The target was a monooxygenase from Actinomycetes, and the chain used here may be just one domain of the protein.

Target sequence: MTVTVLMDIPLRADTADVDAAFLHDLPATAGFPGNELTEVLSDESRPGTLTLLTRWASGAAYDEYVAWRRTPEGATRLPDIAAGPPSVRRFSSRLSFDET

The binder was a nanobody, numbered sequentially along its chain, like the target, and not by an antibody scheme.

Starting nanobody: QVQLQESGGGLVQAGGSLRLSCAASGNLSRFGYVGWYRQAPGKERELVAGITSGGVPNYADSVKGRFTISRDNAKNTVYLQMNSLKPEDTAVYYCAVAWNWWDTPPEAFPYWGQGTQVTVSS

Backbone model:
Amino acid sequence: MTVTVLMDIPLRADTADVDAAFLHDLPATAGFPGNELTEVLSDESRPGTLTLLTRWASGAAYDEYVAWRRTPEGATRLPDIAAGPPSVRRFSSRLSFDET
Amino acid sequence: QVQLQESGGGLVQAGGSLRLSCAASGNLSRFGYVGWYRQAPGKERELVAGITSGGVPNYADSVKGRFTISRDNAKNTVYLQMNSLKPEDTAVYYCAVAWNWWDTPPEAFPYWGQGTQVTVSS
């Protein structure tokens, strides 16, 4: 069962190069086993917040990714750009529509 | 590898203050997050306060306004200033470091100090 995860990241006001942090970190996310999509979104209703959208082949795939991020090899630059704790919402697919 | 040493614990009367220190043998700036946890008898270990490598603090609701976390990069040390102490603050206090801030359950912390006892008498 596919899982979609939204991580809302409040940005520090004094952070100049947010994109560089994501460009450093997110290739590993996008290439991680079971990742199907990785995208950084601007939250138009909250100008100081970015949302990291990821989709995973299974909940287990996401759980393995989280465990990897807790290791030295999985360390991120998130602490350099975030103004507070990110919030995470996890969704199971309920309905899906194919373009073709 | 890093070793963490807490100090500053002790016995204090309610309403008093203590300042805890967490000194590290290695470079703390390598880690994304330094946290203070506490564990009272019969309870689970809980996050009290933490501070990111970028200097952003966060606090448990139960200690907001009473506790202040700070760091001194030159001394490789993190401090927890605890004011207006209550008997409910009695616990062993631990410092810990994590590679990442994203998800901070105790399992996310590879290195822990040995703990320092704080006892607040009524």

The site on the target combined helical residues, including R69, R70, P72, P79 and D80, with loop residues such as R12, T76 and the stretch from A82 to P86. The nanobody reached it through CDR2 and CDR3. All structures and binding outcomes below are predictions from modeled interfaces, not measurements. Each round placed a few substitutions in the incumbent, the best design so far, and compared the result with it.

## Round 1: N100T/W102I/P105D

All three substitutions lay in CDR3. N100 hydrogen-bonded to the target's T76 and to the backbone of R69 and G74. W102 rested against M7, Y65, V66 and R69, while P105 only grazed R70.

There was reason to expect stronger binding from N100T/W102I/P105D, and it became the incumbent. T100 hydrogen-bonded to both the side chain and backbone of T76 and lay against A75 and P79. I102 kept only the R69 contact, and D105 formed a salt bridge with R70. Threonine offers a hydroxyl beside a methyl group, which plausibly suited this partly polar patch, and the new charge pair may also have helped. Their separate contributions were unknown.

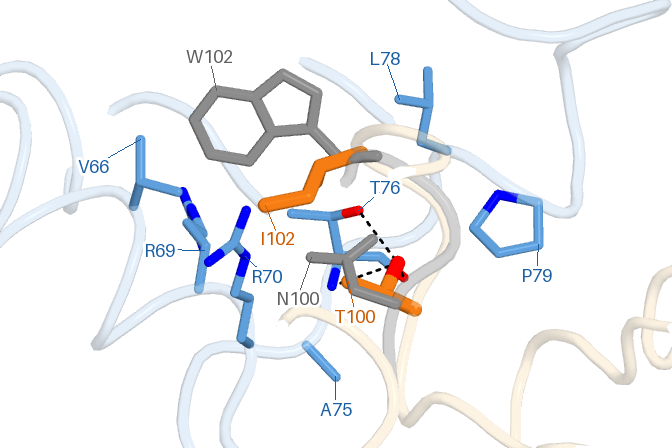
N100T and W102I near target residues R69, A75, T76 and P79, with old side chains in gray, new ones in orange and the target's residues in blue. Each close-up shows one of several predicted models, with close polar atoms joined by dashes; a bond that most other predictions lack is treated as absent in the text.

## Round 2: G32K/D103N

G32, in CDR1, lightly brushed the target's P79. D103, in CDR3, made a salt bridge with R70.

For predicted binding, G32K/D103N was very harmful. The model could not place the variant reliably, so there were no new contacts to read. Asparagine has aspartate's shape without its charge, making loss of the salt bridge one likely cause. A long lysine in place of glycine could also have crowded the interface.

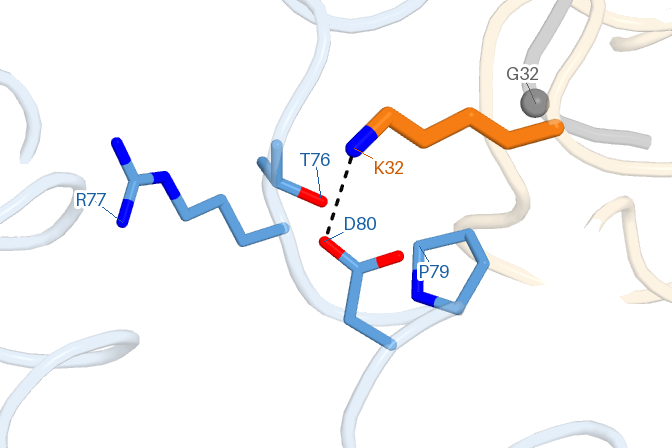
G32K beside target residues T76, R77, P79 and D80.

## Round 3: T100K/A108L

Both positions were in CDR3, where T100 hydrogen-bonded to the target's T76 and touched A75 and P79, and A108 sat against R70.

Placed in the incumbent, T100K/A108L shifted predicted binding sharply downward, and no trustworthy complex emerged. Both replacements were larger, so crowding was a possible cause. Lysine also removed the threonine hydroxyl and brought positive charge toward an arginine-bearing part of the target.

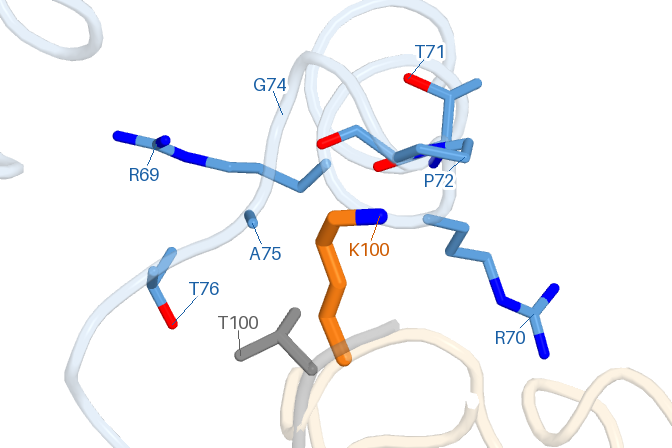
T100K with target residues R69, R70, A75 and T76 nearby.

## Round 4: V56Y/A108D

V56, in CDR2, leaned on the target's R12, and A108 on R70.

The computed verdict on V56Y/A108D was that it was probably a worse binder. Yet Y56 touched A83 as well as R12, and D108 gained a salt bridge with R70. These contacts did not explain the decline. Perhaps stripping water from another carboxylate cost more than it returned, with D103 and D105 already paired with that arginine.

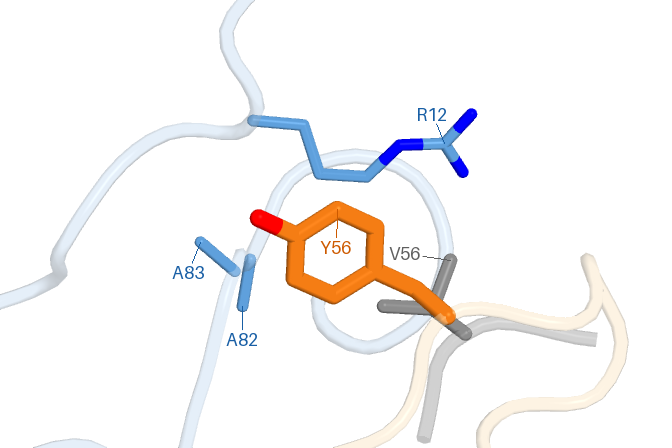
V56Y next to target residues R12, A82 and A83.

## Round 5: N58L/D103Y/A108G

N58, in CDR2, lay against the target's P85. D103 and A108 both met R70, the former through its salt bridge.

The N58L/D103Y/A108G variant was predicted to bind far less tightly than the incumbent, and its position on the target was uncertain. Tyrosine removed the charge at 103 and glycine removed the methyl group at 108, so the hold on R70 may have suffered twice. The effect of leucine could not be separated out.

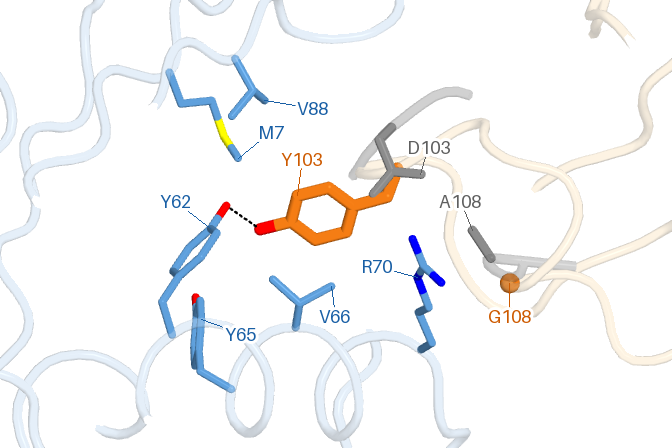
D103Y and A108G among target residues including Y65, V66 and R70.

## Round 6: W99P/D103N/E107D

Within CDR3, W99 covered the target's T71 and P72, D103 paired with R70, and E107 made slight contact with the same arginine.

There was reason to expect much weaker binding from W99P/D103N/E107D, which yielded no dependable bound structure. Proline discards tryptophan's broad surface and constrains the backbone, either of which could have disturbed the loop. Once again, a large decline accompanied loss of the acid at 103, though other changes came with it.

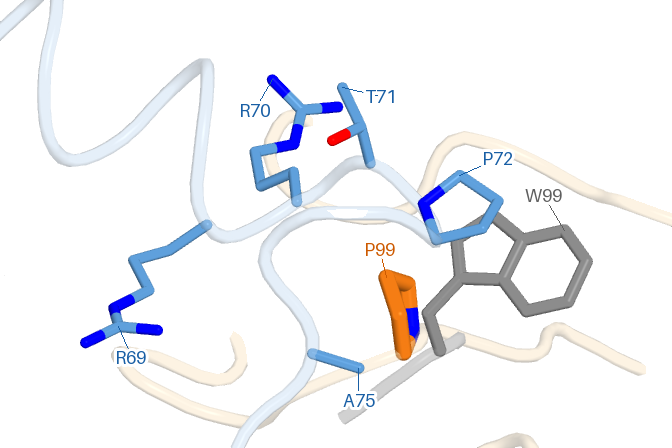
W99P alongside target residues R70, T71 and P72.

## Round 7: G54A/N58D

In CDR2, G54 had no consistent target contact in the incumbent, although its backbone had hydrogen-bonded to R12 in the starting design. N58 rested on the target's P85.

For predicted binding, G54A/N58D was beneficial, and both substitutions were carried forward. A54 just reached R12 and P79, while D58 stayed against P85. Such small differences in contact explained little. Alanine may have made the loop less flexible, and aspartate changed the charge at 58 while preserving its size.

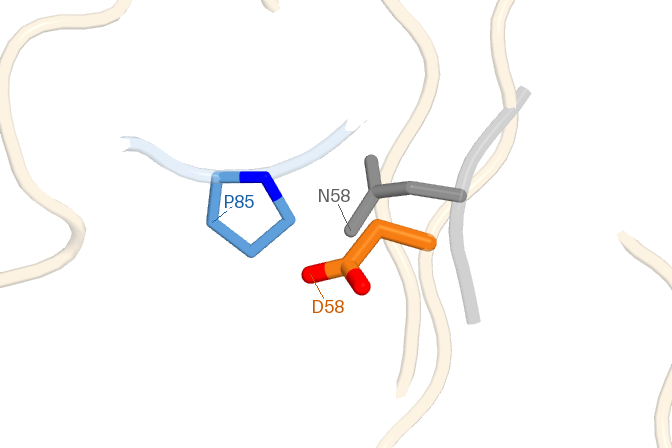
N58D against target residue P85.

## Round 8: D58K/A108D

D58 touched the target's P85, and A108 touched R70.

Introducing D58K/A108D into the incumbent moved predicted binding strongly in the unfavorable direction, leaving no credible docking arrangement. A108D had still allowed a modeled complex in round 4, which cast some suspicion on the longer, oppositely charged lysine. The other substitutions differed between those rounds, however, so this was only a clue.

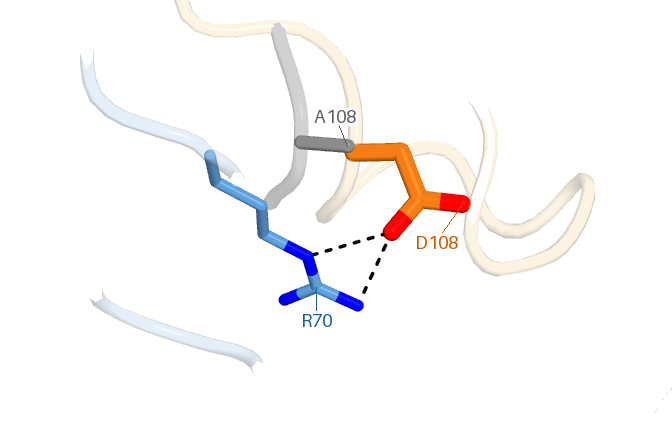
A108D beside target residue R70.

## Round 9: W101F/D105E

W101, in CDR3, spread across the target's P79, A82, G84, P85 and P86. D105 formed a salt bridge with R70.

The modeling marked W101F/D105E as probably neutral, and the incumbent was retained. F101 kept the same neighbors except P86. E105 only skimmed R70, and a salt bridge that the binder's E107 made with R70 in the incumbent also disappeared. A smaller aromatic ring thus seemed adequate for this proline-rich surface. Unless the substitutions offset each other, the salt bridges from 105 and 107 were dispensable.

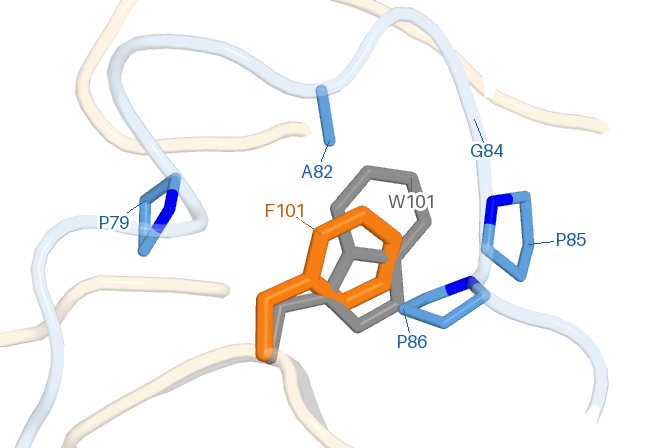
W101F over target residues P79, A82, G84, P85 and P86.

## Round 10: S53A/T100S

S53, in CDR2, made only faint contact with the target's P79 and D80. T100 hydrogen-bonded to T76 and nestled against A75 and P79.

The S53A/T100S variant was predicted to bind less tightly than the incumbent. A53 had no persistent contact. S100 touched A75 and T76 but lost P79, and it hydrogen-bonded to the R69 backbone instead of T76. Threonine's methyl group may therefore have supplied packing and helped orient its hydroxyl, although losing the hydroxyl at 53 could also have mattered.

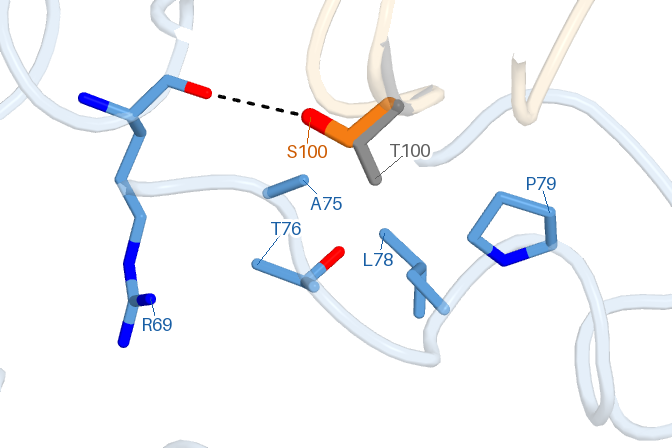
T100S near target residues R69, A75, T76 and P79.

## Round 11: G32H/A54V

G32 lay at the edge of contact with the target's P79, and A54 lightly touched R12 and P79.

There was reason to expect weaker binding from G32H/A54V. H32 made fuller contact with P79, and V54 settled against R12 while leaving P79, so the contacts offered no clear explanation. Glycine at 32 may have allowed a close approach or a backbone shape that both histidine and lysine hindered. Branched valine might also have suited the CDR2 loop poorly.

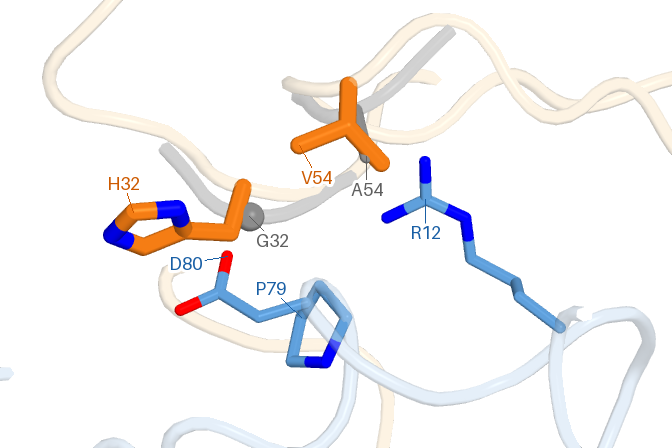
A54V and G32H around target residues R12, P79 and D80.

## Round 12: A54P/D105E

A54 brushed the target's R12 and P79, while D105 was salt-bridged to R70.

For predicted binding, A54P/D105E was an improvement, and this variant took over as the incumbent. P54 lay against the target's P79. As in round 9, E105 hardly reached R70 and the E107 salt bridge was lost. Since D105E had been part of a neutral pair there, proline was the likelier source of the gain, though it was not tested alone. Its ring may have stiffened CDR2 while adding a compact nonpolar contact.

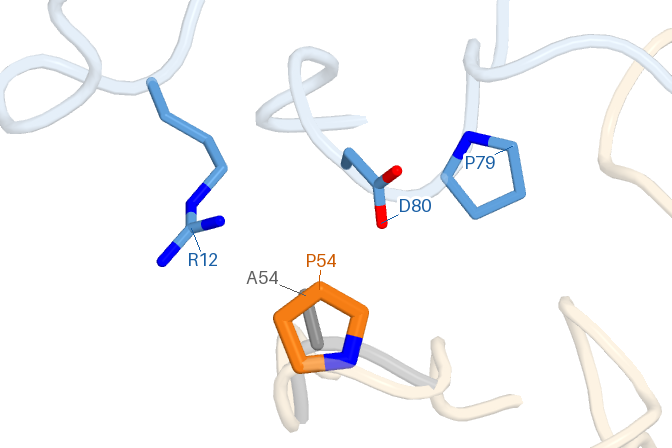
A54P facing target residues R12, P79 and D80.

## Round 13: D58V/T100Q/A108D

D58 rested against the target's P85 and A108 against R70. T100 contacted A75, T76 and P79 and kept its hydrogen bonds to T76.

Added to the incumbent, D58V/T100Q/A108D greatly lowered predicted binding, and the model settled on no convincing complex. Glutamine can form hydrogen bonds, but it may have been too long to reproduce threonine's fit. The accompanying changes at 58 and 108 could equally have contributed.

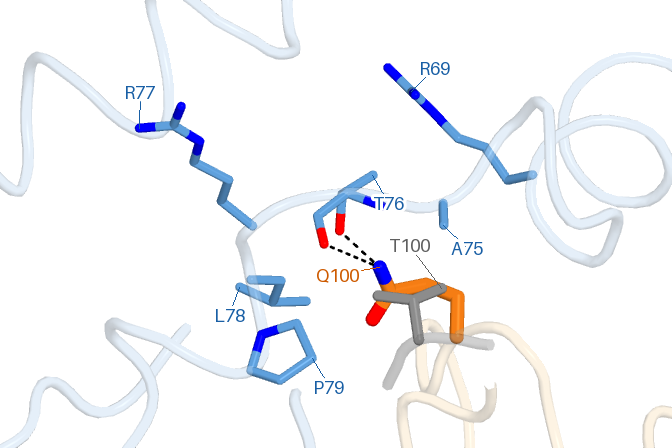
T100Q among target residues including A75, T76 and P79.

## Round 14: W101E/I102L

W101 covered the target's P79, A82 and G84 to P86, and its CDR3 neighbor I102 touched R69.

The prediction for W101E/I102L was a much poorer binder, with no reliable placement on the target. Glutamate was the more obvious suspect, since it put a charge on a largely nonpolar patch where phenylalanine had been tolerated. Leucine was a milder change, but its different branching might also have mattered.

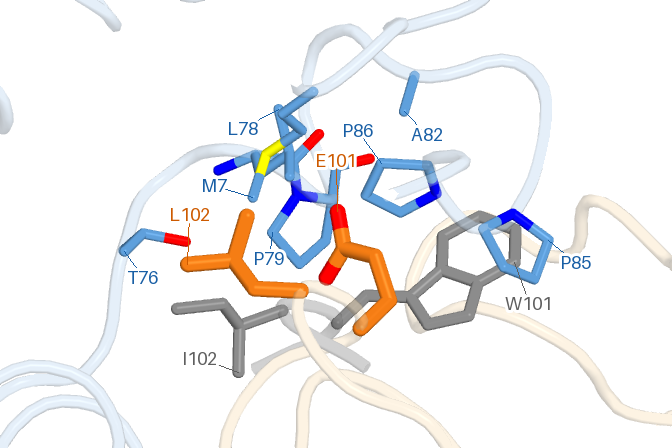
W101E and I102L with target residues including M7, P79, A82, P85 and P86.

## Round 15: P54Y/A108W

P54 sat against the target's P79, and A108 against R70.

The P54Y/A108W variant was expected to bind far more weakly than the incumbent, and its bound geometry remained unresolved. Both positions exchanged a compact residue for a large aromatic one, which may have kept the surfaces apart. Tyrosine also gave up proline's backbone restraint.

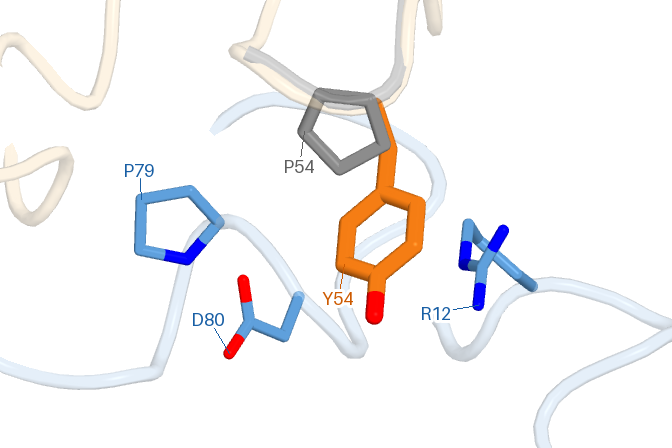
P54Y near target residues R12, P79 and D80.

## Round 16: D58E/I102R

D58 was in contact with the target's P85, and I102 with R69.

There was reason to expect far weaker binding from D58E/I102R, for which no well-defined complex was obtained. Size alone seemed an unlikely problem at 102, which had originally held tryptophan, but arginine's charge near the target's R69 could have been unfavorable. Glutamate kept the charge at 58 while lengthening the side chain, another possible misfit.

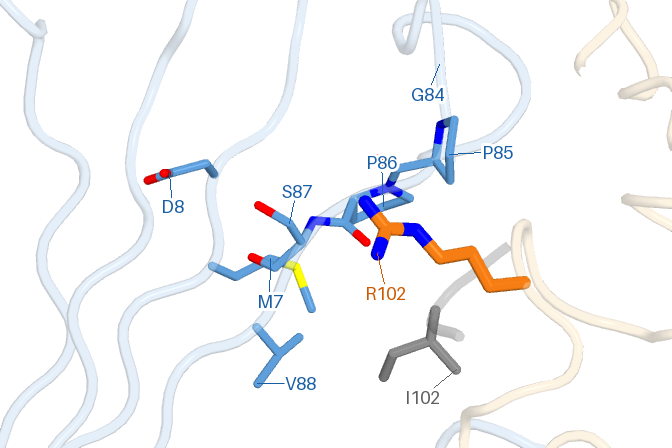
I102R, with the variant overlaid on the earlier design's pose, near target residues M7, D8 and G84 to V88.

## The resulting design

The best design overall came from round 12 and carried G54P/N58D/N100T/W102I/P105E relative to the start. It was predicted to bind far better than the starting nanobody, with moderate confidence in the modeled interface.

Final nanobody: QVQLQESGGGLVQAGGSLRLSCAASGNLSRFGYVGWYRQAPGKERELVAGITSPGVPDYADSVKGRFTISRDNAKNTVYLQMNSLKPEDTAVYYCAVAWTWIDTEPEAFPYWGQGTQVTVSS

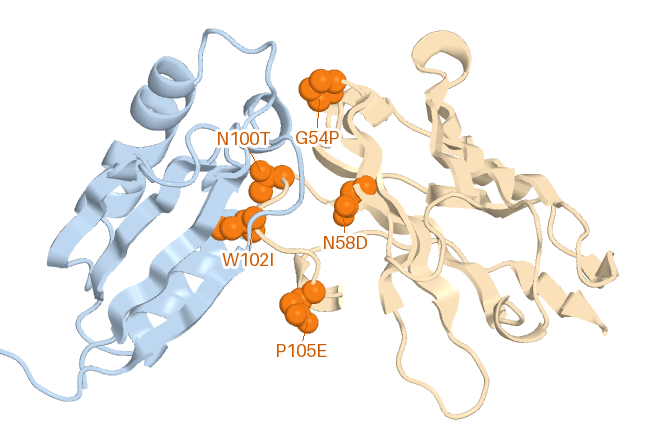
The whole final complex, with the target in pale blue, the binder in pale orange and side chains that differ from the start as orange spheres.

## What this target wants from a binder

Because substitutions always came in groups, the preferences at single positions remained inferences. In CDR3, the predictions favored an aromatic residue at 101 over the target's surface from P79 to P86, with W99 retained against T71 and P72. They favored threonine at 100 for hydrogen bonding and close packing around T76, and a nonpolar isoleucine at 102 against R69. At the target's R70, they favored keeping the D103 salt bridge and a small alanine at 108, while further salt bridges gave no consistent benefit.

In CDR2, the predictions favored proline at 54, which joined T52 against the target's P79, valine at 56 against R12 and A83, and a short aspartate at 58 against P85. S53 and the CDR1 residue G32 were best left alone. The predictions argued against removing the charge at 103, putting charge at 101 or 102, placing long side chains at 58 or 100, and adding large ones at 32, 54 or 108. Overall, they favored a close fit to the target's prolines and a few well-placed polar interactions over simply adding contacts.